Mutations in an antibody Fv directed at a Streptomyces mobile element transfer protein

The site on this Streptomyces mobile element transfer protein poses a mixed chemical problem. A binder must cover aromatic and aliphatic side chains on the strands, pair with hydroxyls and backbone groups in a serine- and threonine-rich loop, and accommodate a helical face bearing tyrosine, methionine and arginine. All structures and effects described here come from computational prediction, with no experimental measurement of binding.

Target: MSHKVTVNAYHPDSTVCPPEHKYTTSNRPLTDGCPGRTVFFAICACGSWSSTASATKGYAAEMGRRHRAASR

Starting Fv: VH: EVQLLESGGGLVRPGGSLRLSCAASEFISILYDLVWVRQAPGKGLEWVSAIRLIIDNTYYADSVKSRFTISRDNSKNTLYLQMNSLRAEDTAVYYCARQLNGEGLILELWGRGTLVTVSS VL: QSVLTQPPSVSAAPGQKVAVSCSGSSSNIGSNYVSWYQQLPGTAPKLLIYDNNKRPSGIPDRFSGSKSGTSATLGITGLQTGDEADYYCGTLDDDYTNGVFGGGTRLTVL

Here is the predicted structure of the unmutated complex.
């Protein structure tokens, strides 16, 4: 069973923030028209697991790593 | 400001069924989890069930698994808890809550609860 | 019983301070962030602390939280009679799917 985990950033309107959008180190958007990143989710390709919403990419990634480790 | 209001509680005999509703005053984004928490009279809080909207998946405490079903309607303003095969130990005030974005279990928004009494 | 263990009761005089403990394991508190809830008599719970030590808007700074290893602590200073309530710790399991609560602590302000 595949447990590949992808971490995506989400805009306030629930759309996935494209990976090409740019941000300051304090998470202020630099790309024209980007409404900013409100949360991150780690989502497993297995279809039955995601992290809770996270304020940071690092914590979402950590939750994903723990899920993958537990699923091996 | 979003408000949650539970309804559908009442008196039911063992083996019976009830459906609880939780009406949200505004649309709730798929970026949130929605949660049911219950509290038996004189007892502590018990996490019952959640729906993780981002992947449309549901989770249950072992004590209610296979008997309870959490769902949300197409308007996304109402959360449900279908409770089947009710037992005396399911007697409780049932709260709906919204999981705040952040780390861990963060139930910032709560309804005022609805009482379910399961009694012969 | 509760997966997370709290003392059943604590008490102190007005103006004093108190700590409420919450003991768990590596599969909950040891792996996850802790939140605290205040439940005044006859009311729904209210979020008091999240992310181990952060306060939501409107919560005065005399409420504090900390976590060490598999245990968490809620601190309350400058106790007021309005602080009499039940206090619950909460967190997620190590798969981040199911929530768990402590059994609750009744605070009495004498």

The prefixes H: and L: mark the binder's heavy and light chains, and target residues have no prefix. Numbering is sequential along each chain. Each variant is made from, and compared with, the template, the best design so far.

1. L:D95F replaces a CDR-L3 aspartate whose backbone hydrogen-bonds to W49. The mutation is predicted to be neutral and is not retained. The phenylalanine keeps that bond, which needs no particular side chain, and adds a contact with A70 that apparently contributes little.

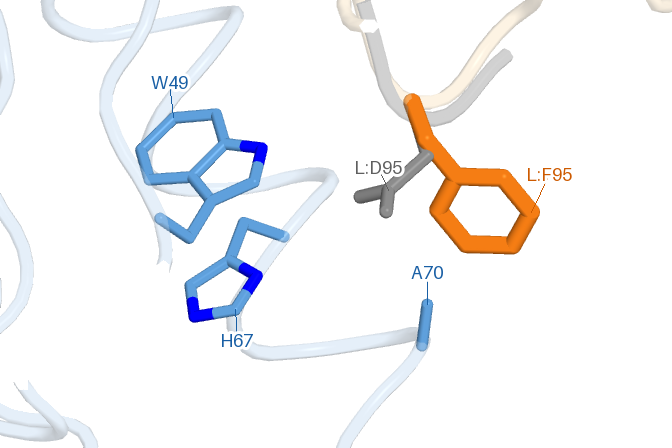
L:D95F near W49, H67 and A70, with the old side chain in gray, the new one in orange and target residues in blue. Throughout, dashed lines are the polar contacts of just the one model drawn; the text follows the consensus of the predictions, so the two can differ.

2. L:Y96D replaces a CDR-L3 tyrosine that lies against M63 and R66 and hydrogen-bonds to R66. Predicted affinity is higher, and this variant becomes the template. The aspartate contacts S51, T52, Y59 and M63, and hydrogen-bonds to Y59 and to both the side chain and backbone of T52. A compact acceptor probably suits this cluster of donors better than a large ring.

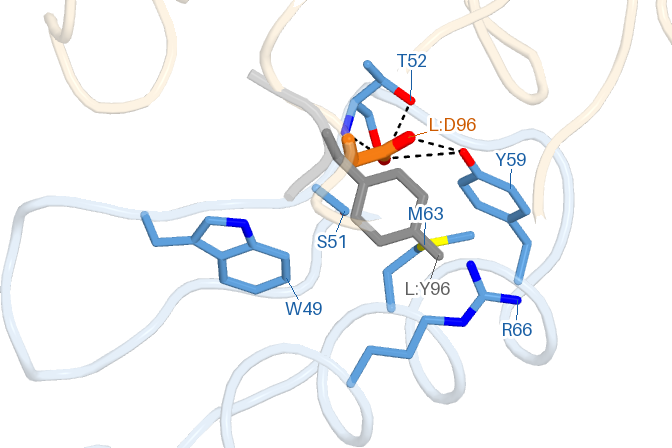
L:Y96D with W49, S51, T52, Y59, M63 and R66.

3. H:L105V shortens a CDR-H3 leucine that has no persistent target contact. Predicted binding is much weaker. The valine makes no lasting contact either. Hydrogen bonds form elsewhere, to S14, T38 and R66, while the backbone bonds from L:D95 to W49 and from L:D96 to T52 disappear. The effect is probably indirect, perhaps through the shape of CDR-H3.

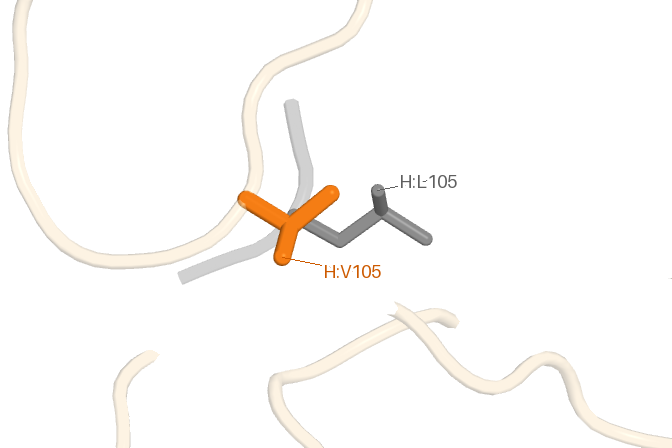
H:L105V, with no target residue close enough to be drawn.

4. H:L31F/L105V combines the same valine with a change to the CDR-H1 leucine that rests on Y10, S14 and V39. The pair is predicted to be deleterious. H:F31 additionally reaches F41 and L:D96 gains a salt bridge with R66, but H:R52 loses contact with T52. The penalty is smaller than for H:L105V alone, suggesting that the ring partly compensates.

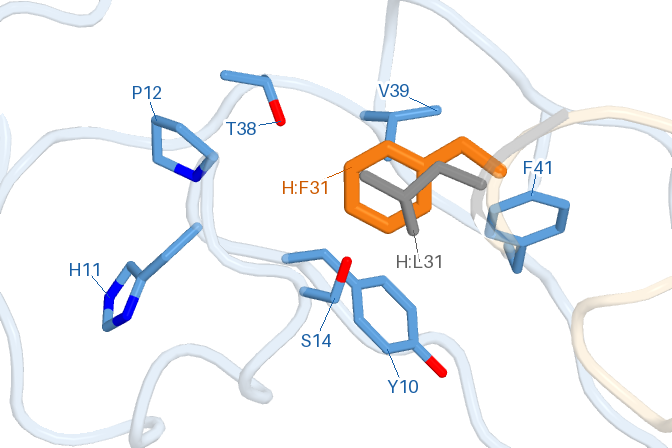
H:L31F with Y10, S14, V39, F41 and neighboring target residues.

5. H:R52T/G102V alters two contacts with the polar loop. The CDR-H2 arginine lies along S50, S51 and T52 and hydrogen-bonds to the S50 backbone, while the CDR-H3 glycine pairs backbone to backbone with A53. Predicted affinity is much lower. The pose shifts, the threonine holds no stable contact, and the valine only grazes T52. Either mutation could be responsible.

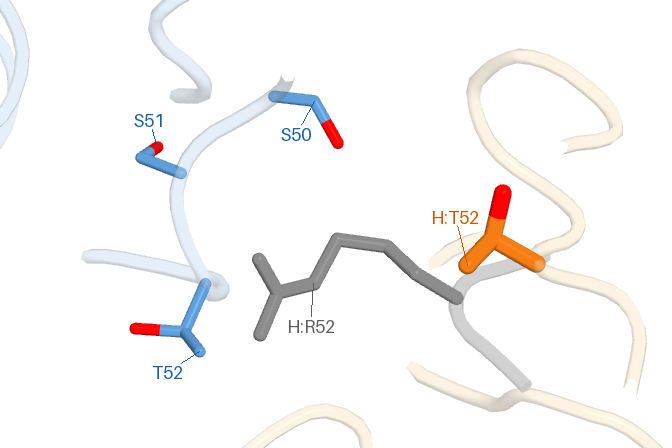
H:R52T with S50, S51 and T52.

6. H:R52D changes only that arginine, which spans S50 to T52. It is predicted to be strongly deleterious, and no reliable binding mode emerges. Aspartate is short and cannot donate a side-chain hydrogen bond to a backbone carbonyl, so it probably cannot hold this loop as arginine does.

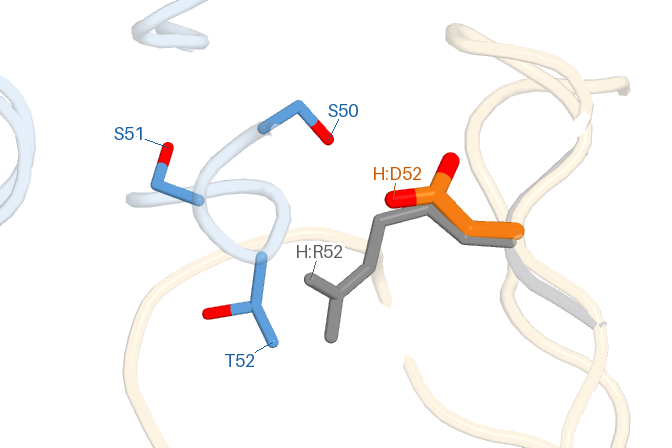
H:R52D laid onto the earlier design's pose, with S50, S51 and T52.

7. H:G104F puts a ring on a CDR-H3 glycine whose backbone hydrogen-bonds to Y59 in the template. Predicted binding is far weaker, and the Fv cannot be placed with confidence. The close backbone approach may leave no room for a bulky side chain.

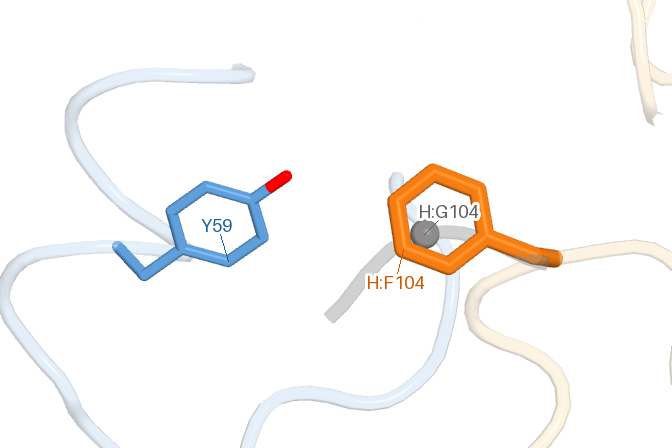
H:G104F beside Y59.

8. H:L31Y/L:D96N replaces the leucine on Y10, S14 and V39 and the aspartate bonded to T52 and Y59. Predicted affinity is lower. The tyrosine adds F41 and bonds to the H11 and S14 backbones, although H:I54 loses Y10. The asparagine still bonds to T52 and Y59 but no longer to the T52 backbone. Disturbing this network may outweigh the additions, though neither mutation is tested alone.

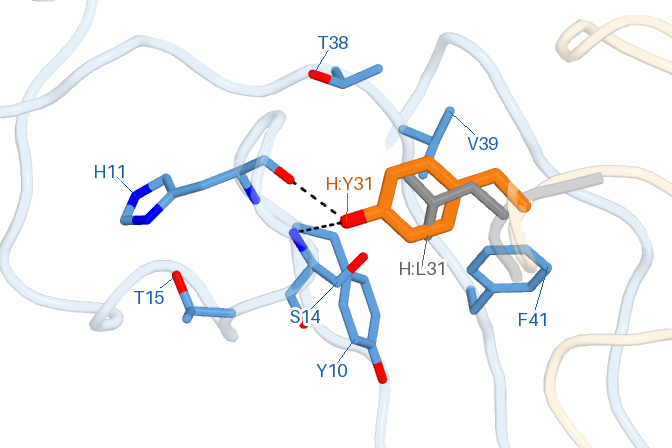
H:L31Y with Y10, H11, S14, V39, F41 and neighboring target residues.

9. L:S31D introduces a charge at a CDR-L1 serine whose backbone hydrogen-bonds to R66. The variant has much lower predicted affinity. The aspartate keeps that bond and forms a salt bridge with R66, but L:D96 loses its hydrogen bond and packing with Y59. The new ion pair may come at the expense of a more valuable polar network.

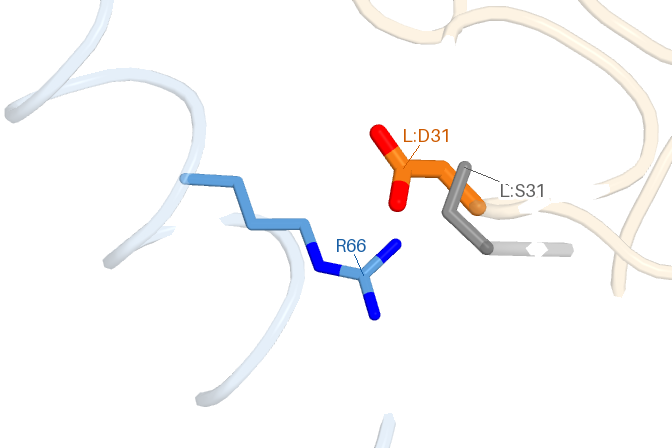
L:S31D beside R66.

10. H:N101I replaces a CDR-H3 asparagine that rests on V39. Predicted binding is essentially unchanged, and the template stays. The isoleucine touches A53 and A55 as well as V39, so extra nonpolar contact from this position seems to offer little.

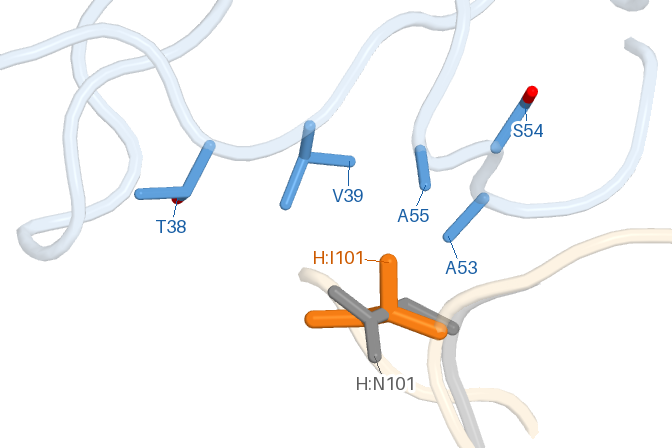
H:N101I with T38, V39, A53, S54 and A55.

11. H:R52Q/L:D95Y replaces the arginine on S50 to T52 and the aspartate that hydrogen-bonds to W49. The combination is predicted to be strongly deleterious and yields no dependable pose. Since position L:95 tolerated phenylalanine earlier, loss of the arginine is the likelier cause, although this variant does not separate the two.

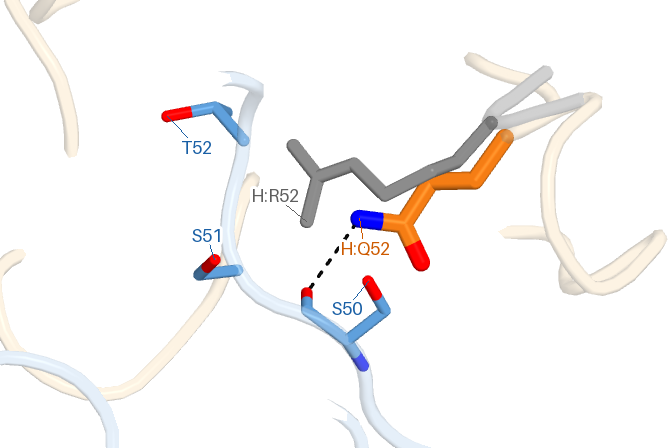
H:R52Q with S50, S51 and T52.

12. H:R52S places a small hydroxyl side chain where arginine bonds to the S50 backbone. Predicted affinity is far lower, with no trustworthy placement of the Fv. Together with the other substitutions here, this suggests that polarity is insufficient without arginine's reach and guanidinium group.

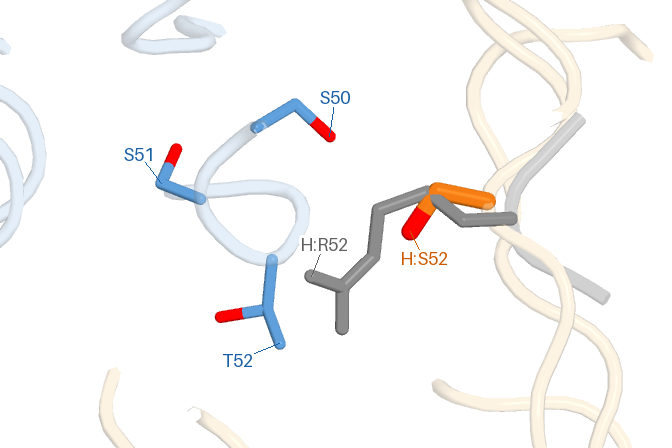
H:R52S with S50, S51 and T52.

13. H:G104I puts a branched aliphatic side chain on the glycine bonded to Y59. Predicted binding is much weaker, and the pose is uncertain. Isoleucine and phenylalanine behave alike, pointing to a lack of space or to a backbone conformation that favors glycine.

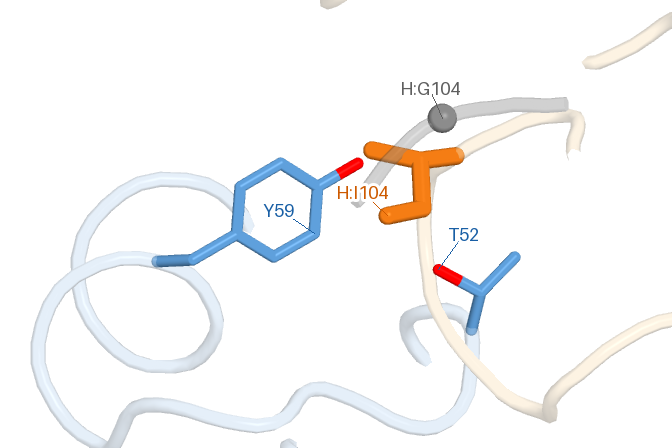
H:G104I laid onto the earlier design's pose, with T52 and Y59.

14. L:Y33S removes a CDR-L1 ring that lies against Y59. The change is predicted to be neutral and is not kept. The serine makes no sustained contact, and H:E103 loses its hydrogen bond to S54. Neither interaction appears essential.

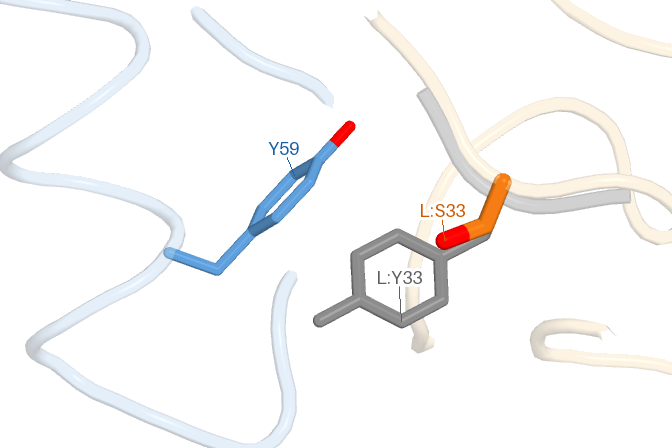
L:Y33S beside Y59.

15. H:L107D replaces a CDR-H3 leucine that has no regular contact with the target. Predicted binding is stronger, and the variant becomes the template. The aspartate also stays clear of the target. The H:N101 contact with V39, the H:G102 bond to A53 and the L:D96 packing on Y59 are all lost, so the contacts do not explain the gain.

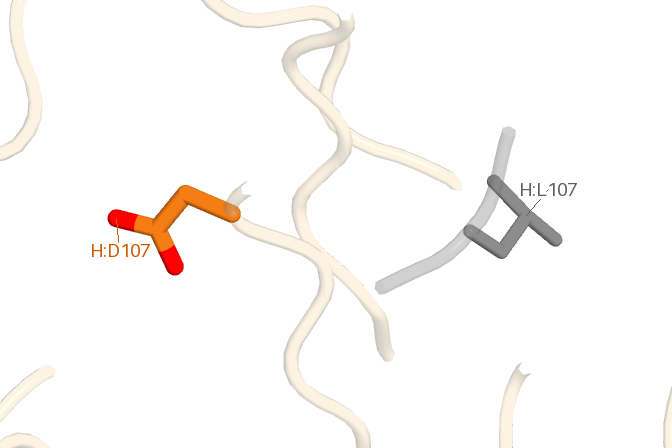
H:L107D, with the old binder laid onto the new pose and no target residue close enough to be drawn.

16. H:G102N/L:L92I changes a glycine that now only skims T38, V39 and A55, and a CDR-L3 leucine that rests on T52. Predicted affinity is about the same, and neither mutation is retained. The asparagine contacts and hydrogen-bonds to T52 and Y59, while the isoleucine largely withdraws from T52. These changes may offset each other.

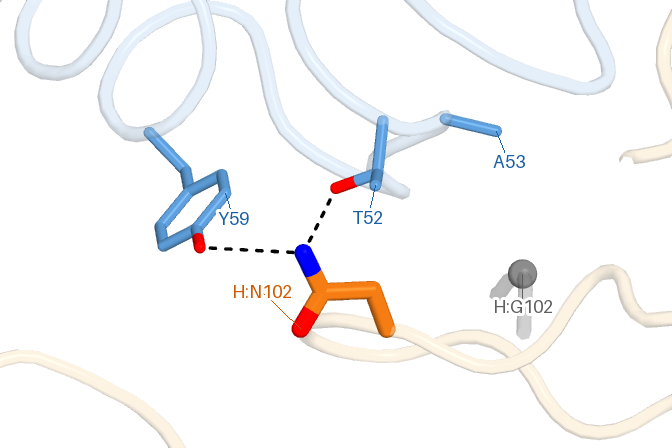
H:G102N, with the old binder laid onto the new pose, beside T52, A53 and Y59.

17. H:N101G/L105I replaces an asparagine that now only brushes V39 and A53 to A55, and a leucine that now contacts T38. The pair is predicted to be beneficial and is carried forward. The glycine makes only faint contacts, whereas the isoleucine settles on V39, S54 and A55. H:G102 regains its bond to A53, L:D96 packs on Y59 again, and H:L31 reaches F41. Glycine may let the loop reseat around the isoleucine, but their separate contributions are unknown.

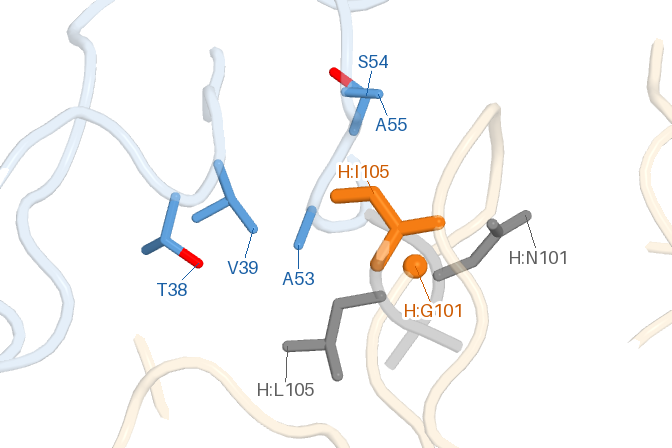
H:N101G/L105I, with the old binder laid onto the new pose, beside T38, V39, A53, S54 and A55.

The best design is variant 17, which carries H:N101G/L105I/L107D and L:Y96D. Its modelled interface is confident, and its predicted affinity is much higher than that of the starting Fv.

Final Fv: VH: EVQLLESGGGLVRPGGSLRLSCAASEFISILYDLVWVRQAPGKGLEWVSAIRLIIDNTYYADSVKSRFTISRDNSKNTLYLQMNSLRAEDTAVYYCARQLGGEGIIDELWGRGTLVTVSS VL: QSVLTQPPSVSAAPGQKVAVSCSGSSSNIGSNYVSWYQQLPGTAPKLLIYDNNKRPSGIPDRFSGSKSGTSATLGITGLQTGDEADYYCGTLDDDDTNGVFGGGTRLTVL

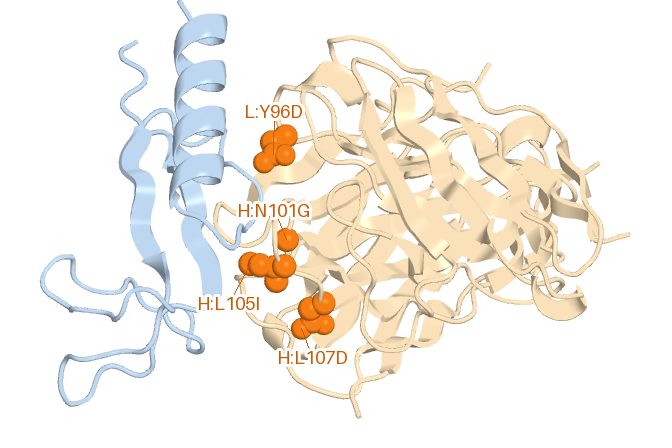
The final complex, with the target in pale blue, the binder in pale orange and side chains that differ from the start as orange spheres.

For this target, the predictions favor a precise polar fit to the loop, flanked by nonpolar packing. They call for arginine at H:52 along S50 to T52, aspartate at L:96 between T52 and Y59, and glycine at H:104. In the final model, H:G102 and H:E103 also bond to the loop backbone at A53, A55 and T56. Aliphatic side chains at H:31, H:54 and H:55 cover Y10, V39, F41, I43 and W49. Isoleucine at H:105 is favored in combination with glycine at H:101, and aspartate at H:107 helps without direct contact.

The predictions argue against replacing H:R52, adding bulk at H:104, shortening H:105 to valine, or pairing R66 with an aspartate at L:31. Positions L:33, L:95 and H:101 are more tolerant. Added contacts alone do not ensure stronger predicted binding, particularly when the bonds around T52 and Y59 are disturbed.